# Reading a nanobody interface on PurS, one mutant at a time

The target was PurS, a subunit of phosphoribosylformylglycinamidine synthase, an enzyme of purine biosynthesis. This version came from an unclassified Candidatus Micrarchaeota organism, and the binder was a 126-residue nanobody.

Target sequence: MNFVIELIIEYKKGTNNPEGSTIMHELMLKNGYPMVKEVRTGKLLRITLDAKEESEAKSIVEKMCNELRLINPVANTYRIISVMKTT

Starting nanobody: QVQLQESGGGLVQAGGSLTLSCAVSGLVSSIGTVGWFRQAPGKEREFVAAILRYSGITYYTDSVKGRFTISRDNAKNTVFLQMNSLKPEDTAVYYCAADPRILLDSYYDAEEYDYWGQGTQVTVSS

Computed backbone of the complex, before any changes:
């Protein structure tokens, strides 16, 4: 079966996020959105893979994150936000 | 929300064994990493072990490698810490912690974990 996993790669808690800070200070605060307190950016990976079931799909993604270091783990962390069966 | 409840603490002689359990309830499907931390009196909370929810990949602090084993039973939403060859230095309050993320190279950092149990006392007598 095919599954689509949405995996977020985002900065660790408390780590600087220069892109998010720039978006907030240079765009949002300057253009009438002073209620914004923080902006953090990340990457979404939409991964389609073959697996027997949802739990196996999640396990494969965890293994890939651990083995391949898809993004620099010093600054970033991963989170699975959805898994959808396509068939 | 996720709730964590530790059990299995107690008094044990040096060289003995103890199994800690962490029951995970609430939005359990959102948990990616579960860890054990411990805190001795007058010391900072320190990392013991962690496990990734679905793959079962484990991490350990050096002082417990070969003596402690973290495992999980996803059907029961329970994580275990099997502690063998216990030493007086292992005396502490043991805490279960959980986070929705896959914590790579940050599993040892207590500040990264969103959810915490209340702790269970482990006392190792000499």
């Amino acid at each position: 079966m095919n599954f689509v996993i949405e995996l977020i790669i985002e900065y660790k808690k408390g780590t600087n996020n220069p892109e998010g800070s720039t978006i907030m200070h240079e765009l949002m605060l300057k253009n009438g959105y002073p209620m914004v307190k923080e902006v953090r950016t990340g990457k979404l990976l939409r991964i389609t893979l073959d697996a027997k079931e949802e739990s196996e799909a999640k396990s494969i993604v965890e293994k890939m994150c651990n083995e391949l270091r898809l993004i620099n783990p010093v600054a970033n962390t991963y989170r699975i936000i959805s898994v959808m069966k396509t068939t | 929300q996720v709730q964590l409840q530790e059990s299995g603490g107690g008094l044990v002689q040096a060289g003995g064994s103890l199994t800690l359990s962490c029951a995970v309830s609430g939005l359990v499907s959102s948990i990616g990493t579960v860890g054990w931390f411990r805190q001795a009196p007058g010391k900072e909370r320190e990392f013991v072990a962690a496990i990734l929810r679905y793959s079962g990949i484990t991490y350990y602090t050096d002082s417990v490698k070969g003596r402690f084993t973290i495992s999980r039973d996803n059907a029961k939403n329970t994580v275990f810490l099997q502690m063998n060859s216990l030493k007086p230095e292992d005396t502490a309050v043991y805490y279960c912690a959980a986070d929705p993320r896959i914590l790579l190279d940050s599993y040892y950092d207590a500040e990264e974990y969103d959810y915490w149990g209340q702790g269970t006392q482990v006392t190792v007598s000499s």

The site on the target combined a helical stretch from S55 to N66, strand residues E10 and T77 to I80, and loop residues K12, K13 and P73. Numbering runs sequentially along each chain and follows no antibody scheme.

Every structure and binding effect described here was computed, and none was measured. Each mutant was built on the incumbent, the best design up to that point, and compared with it.

## Mutant 1: I102F

Introducing I102F into the binder decreased its predicted affinity. In CDR3, I102 had packed against the target's E62, Y78 and I80, with backbone hydrogen bonds to T77 and Y78. The mutant could not be placed confidently, but a rigid ring may simply have been too bulky for this spot between helix and strand.

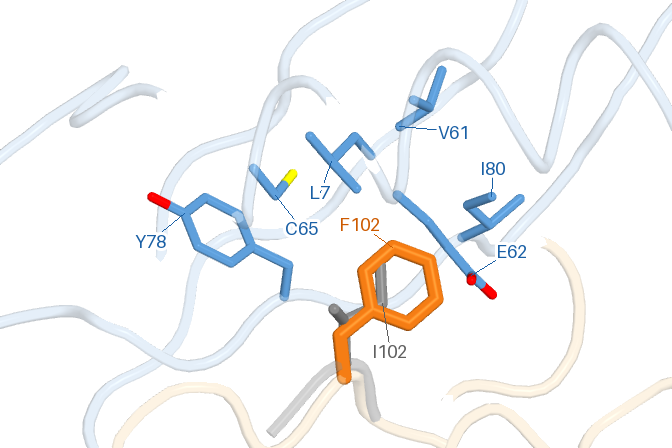
I102F, with the old side chain in gray, the new one in orange, and target residues including E62, Y78 and I80 in blue. Each close-up shows one of several predicted models, with close polar atoms joined by dashes; a bond that most other predictions lack is treated as absent in the text.

## Mutant 2: L52Q/P100R/E111D

With L52Q/P100R/E111D, the model predicted looser binding. The binder's L52, in CDR2, had rested on target E62, while in CDR3, P100 lay against target R79 and E111 grazed target K13. No reliable pose emerged. An arginine facing R79 could have been repelled, though any of the substitutions might have contributed.

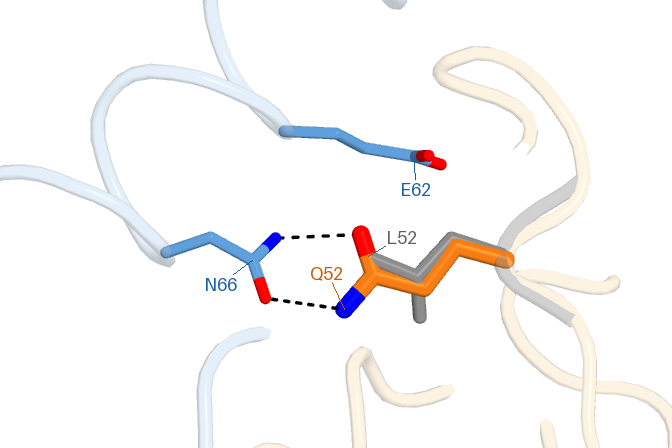
L52Q beside target E62 and N66.

## Mutant 3: I57M

Predicted binding after I57M was sharply reduced. The CDR2 isoleucine had packed on K63 and N66 of the target helix. Methionine is also hydrophobic, but longer and more flexible, so a compact, branched shape may have mattered here. Without a dependable pose, that remained an inference.

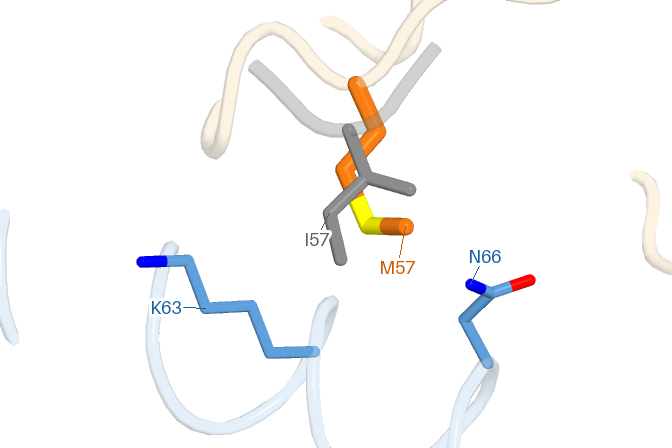
I57M beside target K63 and N66.

## Mutant 4: R101F/I102F/D105F

With R101F/I102F/D105F in place, the binder was expected to bind far worse. R101 had stretched across the target's K13, T77, Y78 and R79, and D105 had formed a salt bridge with target R69 and touched P73. This aromatic CDR3 gave no trustworthy pose. I102F had already been unfavorable alone, and the other rings probably added to the problem. The starting design remained the incumbent.

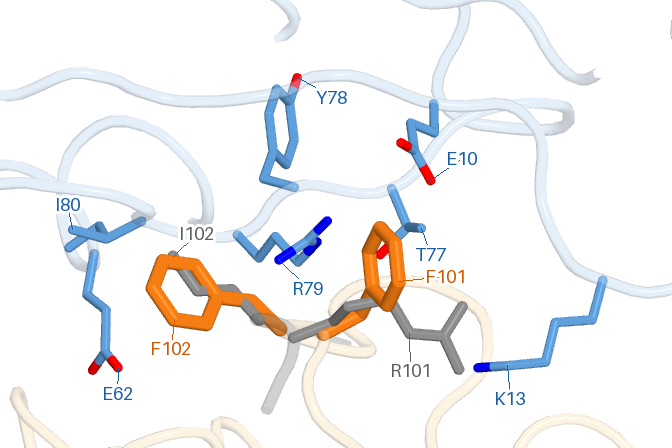
R101F and I102F among target residues including K13, E62, Y78 and R79.

## Mutant 5: G32H

Introducing G32H raised the predicted affinity. The CDR1 glycine had hardly reached target E62, whereas histidine hydrogen-bonded to it and packed against K58, E62 and I80. The ring apparently filled unused space while offering the carboxylate a polar partner. Although the binder's D99 lost its salt bridge with target K13, this mutant became the incumbent.

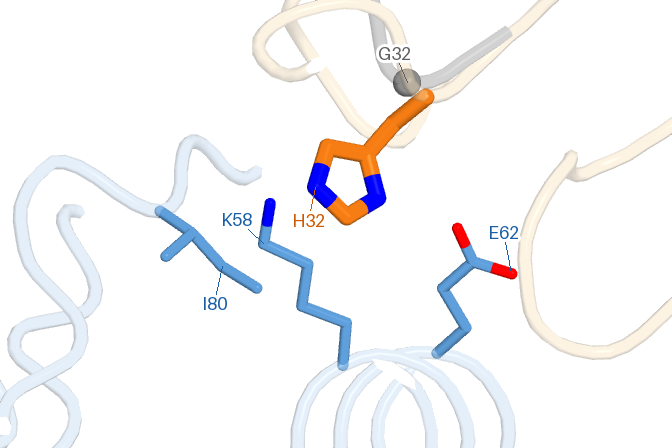
G32H with target K58, E62 and I80.

## Mutant 6: Y54F/S55A/L104V

Making Y54F/S55A/L104V in the binder gave tighter computed binding. In CDR2, F54 kept the tyrosine's packing on the target's S55, K58, S59 and E62. The binder's A55 gave up the serine's side-chain hydrogen bond to target E62 but kept the backbone one, and packed on S59 and K63. In CDR3, V104 covered target C65, N66 and Y78 as leucine had, and the nearby I102 gained packing on target I80.

Slightly trimmed side chains may have seated better, but no single substitution could take the credit. All three were carried forward.

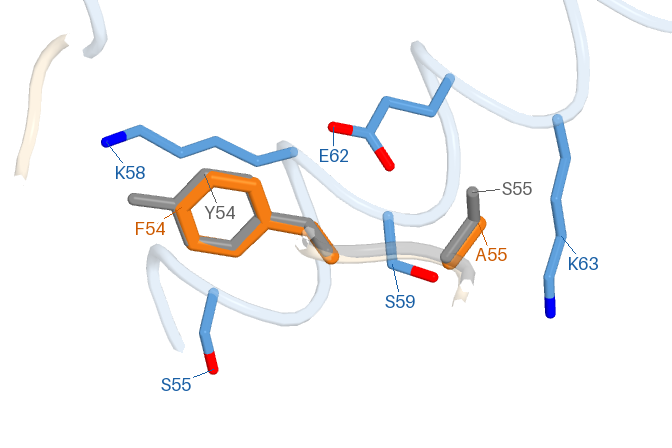
Binder substitutions Y54F and S55A against target S55, K58, S59, E62 and K63.

## Mutant 7: H32N/A55I/G56S

Modelled binding after H32N/A55I/G56S was greatly reduced. The binder's N32 still hydrogen-bonded to target E62 but lacked the histidine's packing on K58 and E62. In CDR2, I55 added contact with E62, and S56, like the glycine, only brushed it.

Elsewhere, the binder's S29 lost a backbone hydrogen bond to target K58, and I57 came off target K63. Losing the ring, crowding CDR2 or removing a flexible glycine could each have been responsible.

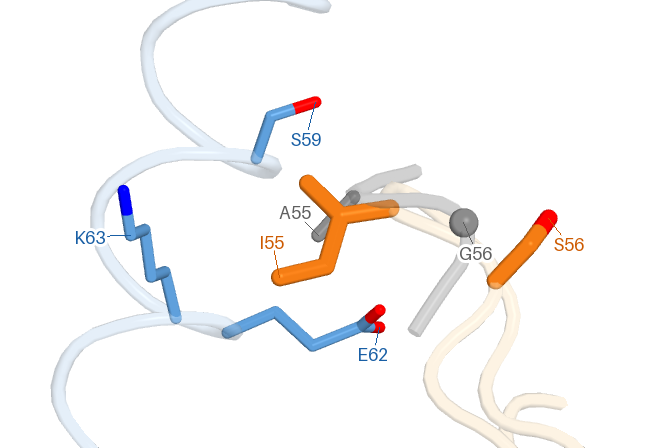
A55I and G56S near target S59, E62 and K63.

## Mutant 8: L52R

With L52R, the binder was predicted to bind much worse. An arginine beside target E62 might look attractive, yet R52 only packed on it, as leucine had, and formed no salt bridge. The binder's A55 also lost contact with target S59. These small shifts did not explain so large a drop, though confining a bulky, charged group without a partner may have been costly.

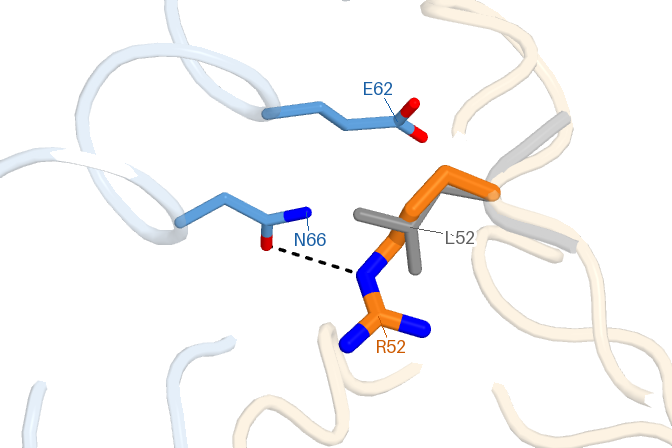
L52R beside target E62 and N66.

## Mutant 9: E111D

Introducing E111D left the predicted affinity about the same. Both acids barely reached target K13, so shortening this peripheral CDR3 side chain changed little. That suggested L52Q or P100R as the likelier source of trouble in mutant 2. The incumbent kept E111.

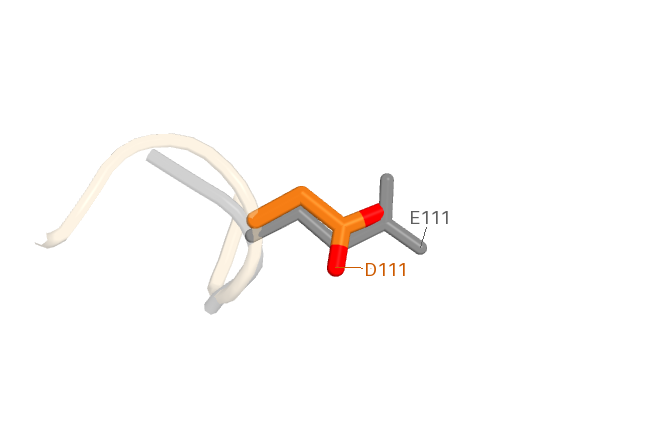
E111D, with no target residue close enough to be drawn.

## Mutant 10: F54Y/Y59I/I102T

For F54Y/Y59I/I102T, the prediction was far looser binding. The binder's Y54 packed on less of the target helix than F54 had, and I59, in CDR2, could not replace the tyrosine's hydrogen bond to target N66. T102 kept its contacts with target Y78 but lost the isoleucine's packing on E62, C65 and I80.

Tyrosine at binder position 54 had been tolerated in earlier incumbents, so the other two substitutions were the stronger suspects.

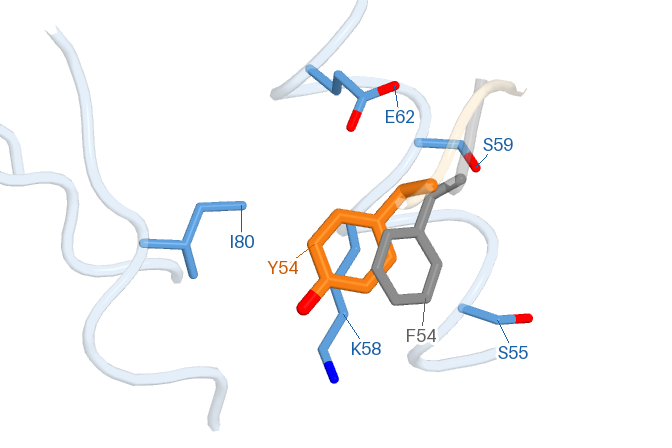
F54Y against target residues including S55, K58, S59 and E62.

## Mutant 11: L52I/F54W/V104A

Computed binding after L52I/F54W/V104A was reduced. The binder's I52 and W54 touched the same target residues as their predecessors, but A104 reached only N66, giving up C65 and Y78. Target K58 also lost its contacts with the binder's S29 and H32. Alanine may have been too small, or tryptophan may have nudged CDR1 aside; the effects could not be separated.

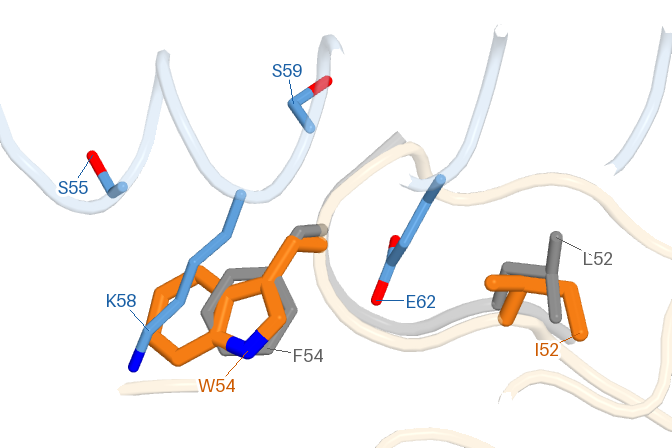
F54W and L52I along target S55, K58, S59 and E62.

## Mutant 12: D109E

With D109E in place, the binder was expected to bind about as well as the incumbent. The CDR3 aspartate had made no lasting contact, while the longer glutamate reached target K12 and formed a salt bridge. Exposed ion pairs often gain little over contact with water, which may explain the level result. The substitution was not adopted here.

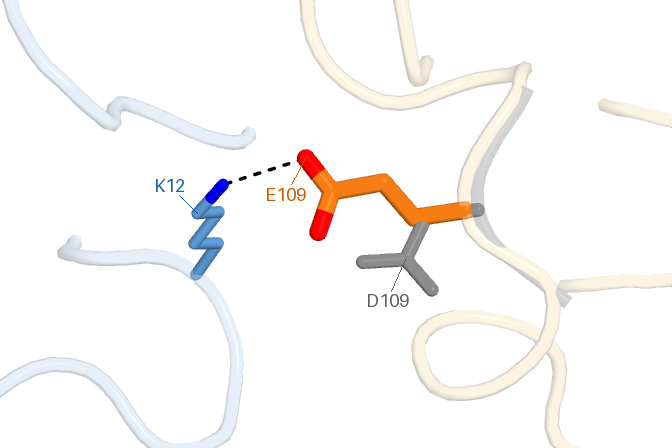
D109E with target K12.

## Mutant 13: P100E/D105G/D109E

Introducing P100E/D105G/D109E increased the predicted affinity. The binder's E100 replaced proline's packing on target R79 with a salt bridge, and E109 again paired with target K12. G105 gave up the aspartate's salt bridge to target R69 and only skimmed P73, while the binder's I102 regained a backbone hydrogen bond to target T77.

Since D109E had been neutral alone, the gain probably involved the acid facing R79, a more flexible CDR3, or the combination. This mutant became the incumbent.

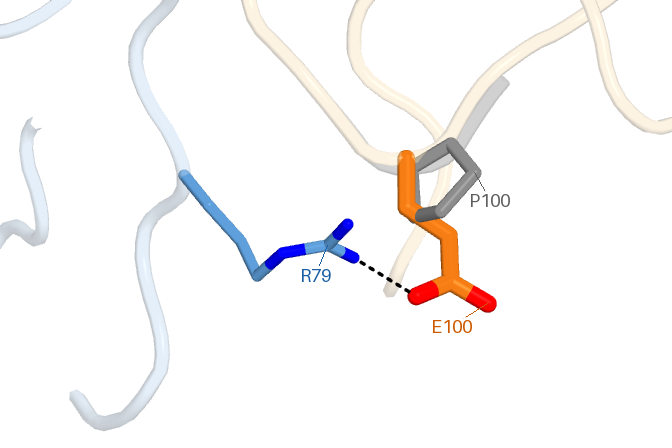
P100E with target R79.

## Mutant 14: L103R

With L103R, modelled binding held roughly steady. The CDR3 leucine had only grazed target T77, and arginine stayed similarly aloof from T77 and K12. The binder's R101 moved off target K13 and formed a salt bridge with target E10, while E100 lost its bridge to R79. Those changes may have offset each other, and the incumbent kept L103.

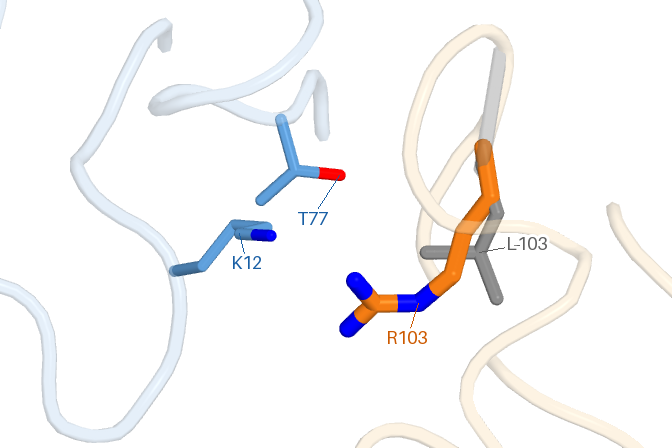
L103R near target K12 and T77.

## Mutant 15: F54Q/A55G/G105A

Predicted binding after F54Q/A55G/G105A fell steeply, and the model found no convincing pose. The binder's F54 and A55 had together covered the target helix from S55 to K63, whereas G105 had scarcely touched target P73. Removing both the ring and the methyl group plausibly weakened the CDR2 patch, though alanine could also have restricted the CDR3 backbone.

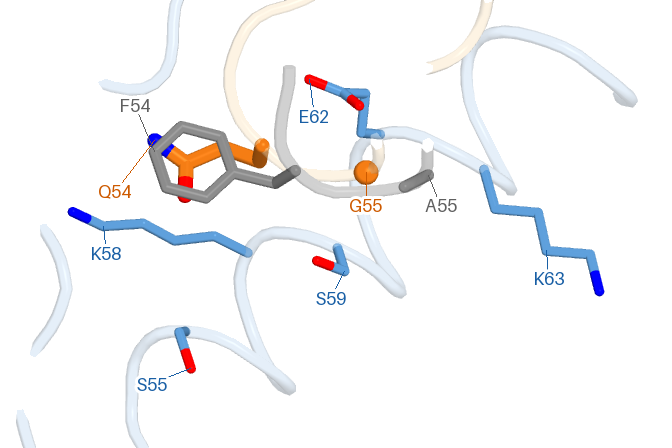
F54Q and A55G near target S55, K58, S59, E62 and K63.

## Mutant 16: F54D/R101L/V104L

With F54D/R101L/V104L, the binder was predicted to bind far worse, and its placement was again uncertain. F54D exchanged a ring lying on target E62 for a like charge. R101L shortened a side chain that had packed along target K13, T77, Y78 and R79, despite the positive charges there. V104L restored the original leucine beside target C65 and N66, making it the least likely culprit.

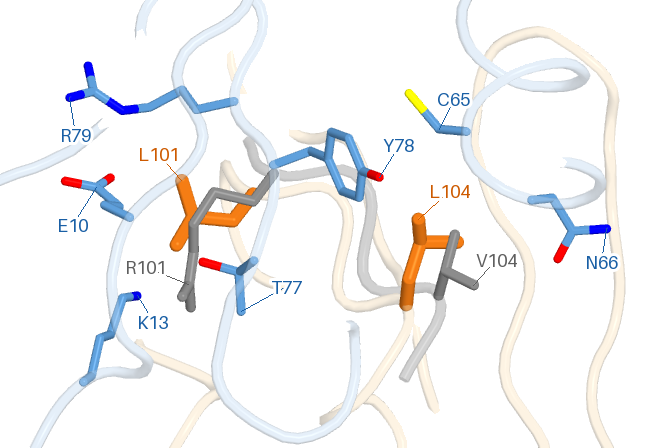
R101L and V104L among target residues including K13, C65, N66, Y78 and R79.

## The final design

The best design overall was mutant 13, which carried G32H/Y54F/S55A/P100E/L104V/D105G/D109E. It was predicted to bind far better than the starting nanobody, with moderate confidence in the modelled interface.

Final sequence: QVQLQESGGGLVQAGGSLTLSCAVSGLVSSIHTVGWFRQAPGKEREFVAAILRFAGITYYTDSVKGRFTISRDNAKNTVFLQMNSLKPEDTAVYYCAADERILVGSYYEAEEYDYWGQGTQVTVSS

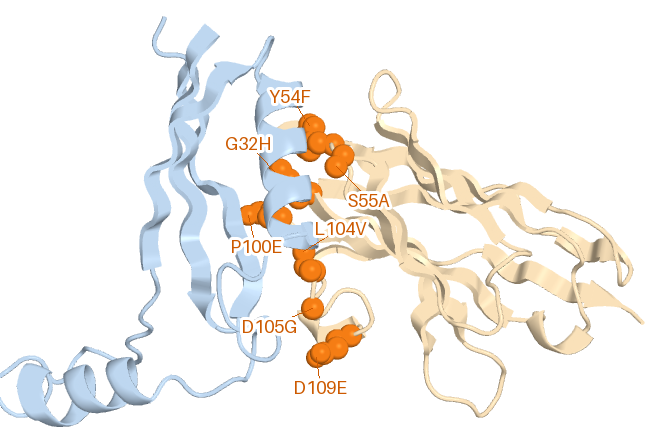
The final complex, with the target in pale blue, the binder in pale orange and the side chains that differ from the start as orange spheres.

## What this target wants from a binder

Along the target helix, the predictions favored close packing around E62. Binder H32 supplied both a ring and a hydrogen bond, and was the only substitution to improve predicted binding by itself. The preferred CDR2 had leucine at 52, phenylalanine at 54, a small alanine at 55 and a branched isoleucine at 57, with Y59 hydrogen-bonding to target N66.

In CDR3, the predictions favored isoleucine at 102, packed between helix and strand with its backbone paired to target Y78. Beside it, the binder's long R101 lay along the strand and V104 covered target C65 and N66. Binder acids at 99, 100, 109 and 114 met the target's K12, K13 and R79, although a new salt bridge did not guarantee a gain. Binder positions 103 and 111 tolerated the changes tried.

The clearest things to avoid in the binder were phenylalanine at 102, methionine at 57 and arginine at 52, each predicted to hurt on its own. Combinations that removed the ring at 32 or 54, replaced R101, or shrank I102 or V104 were also disfavored, with the blame less certain.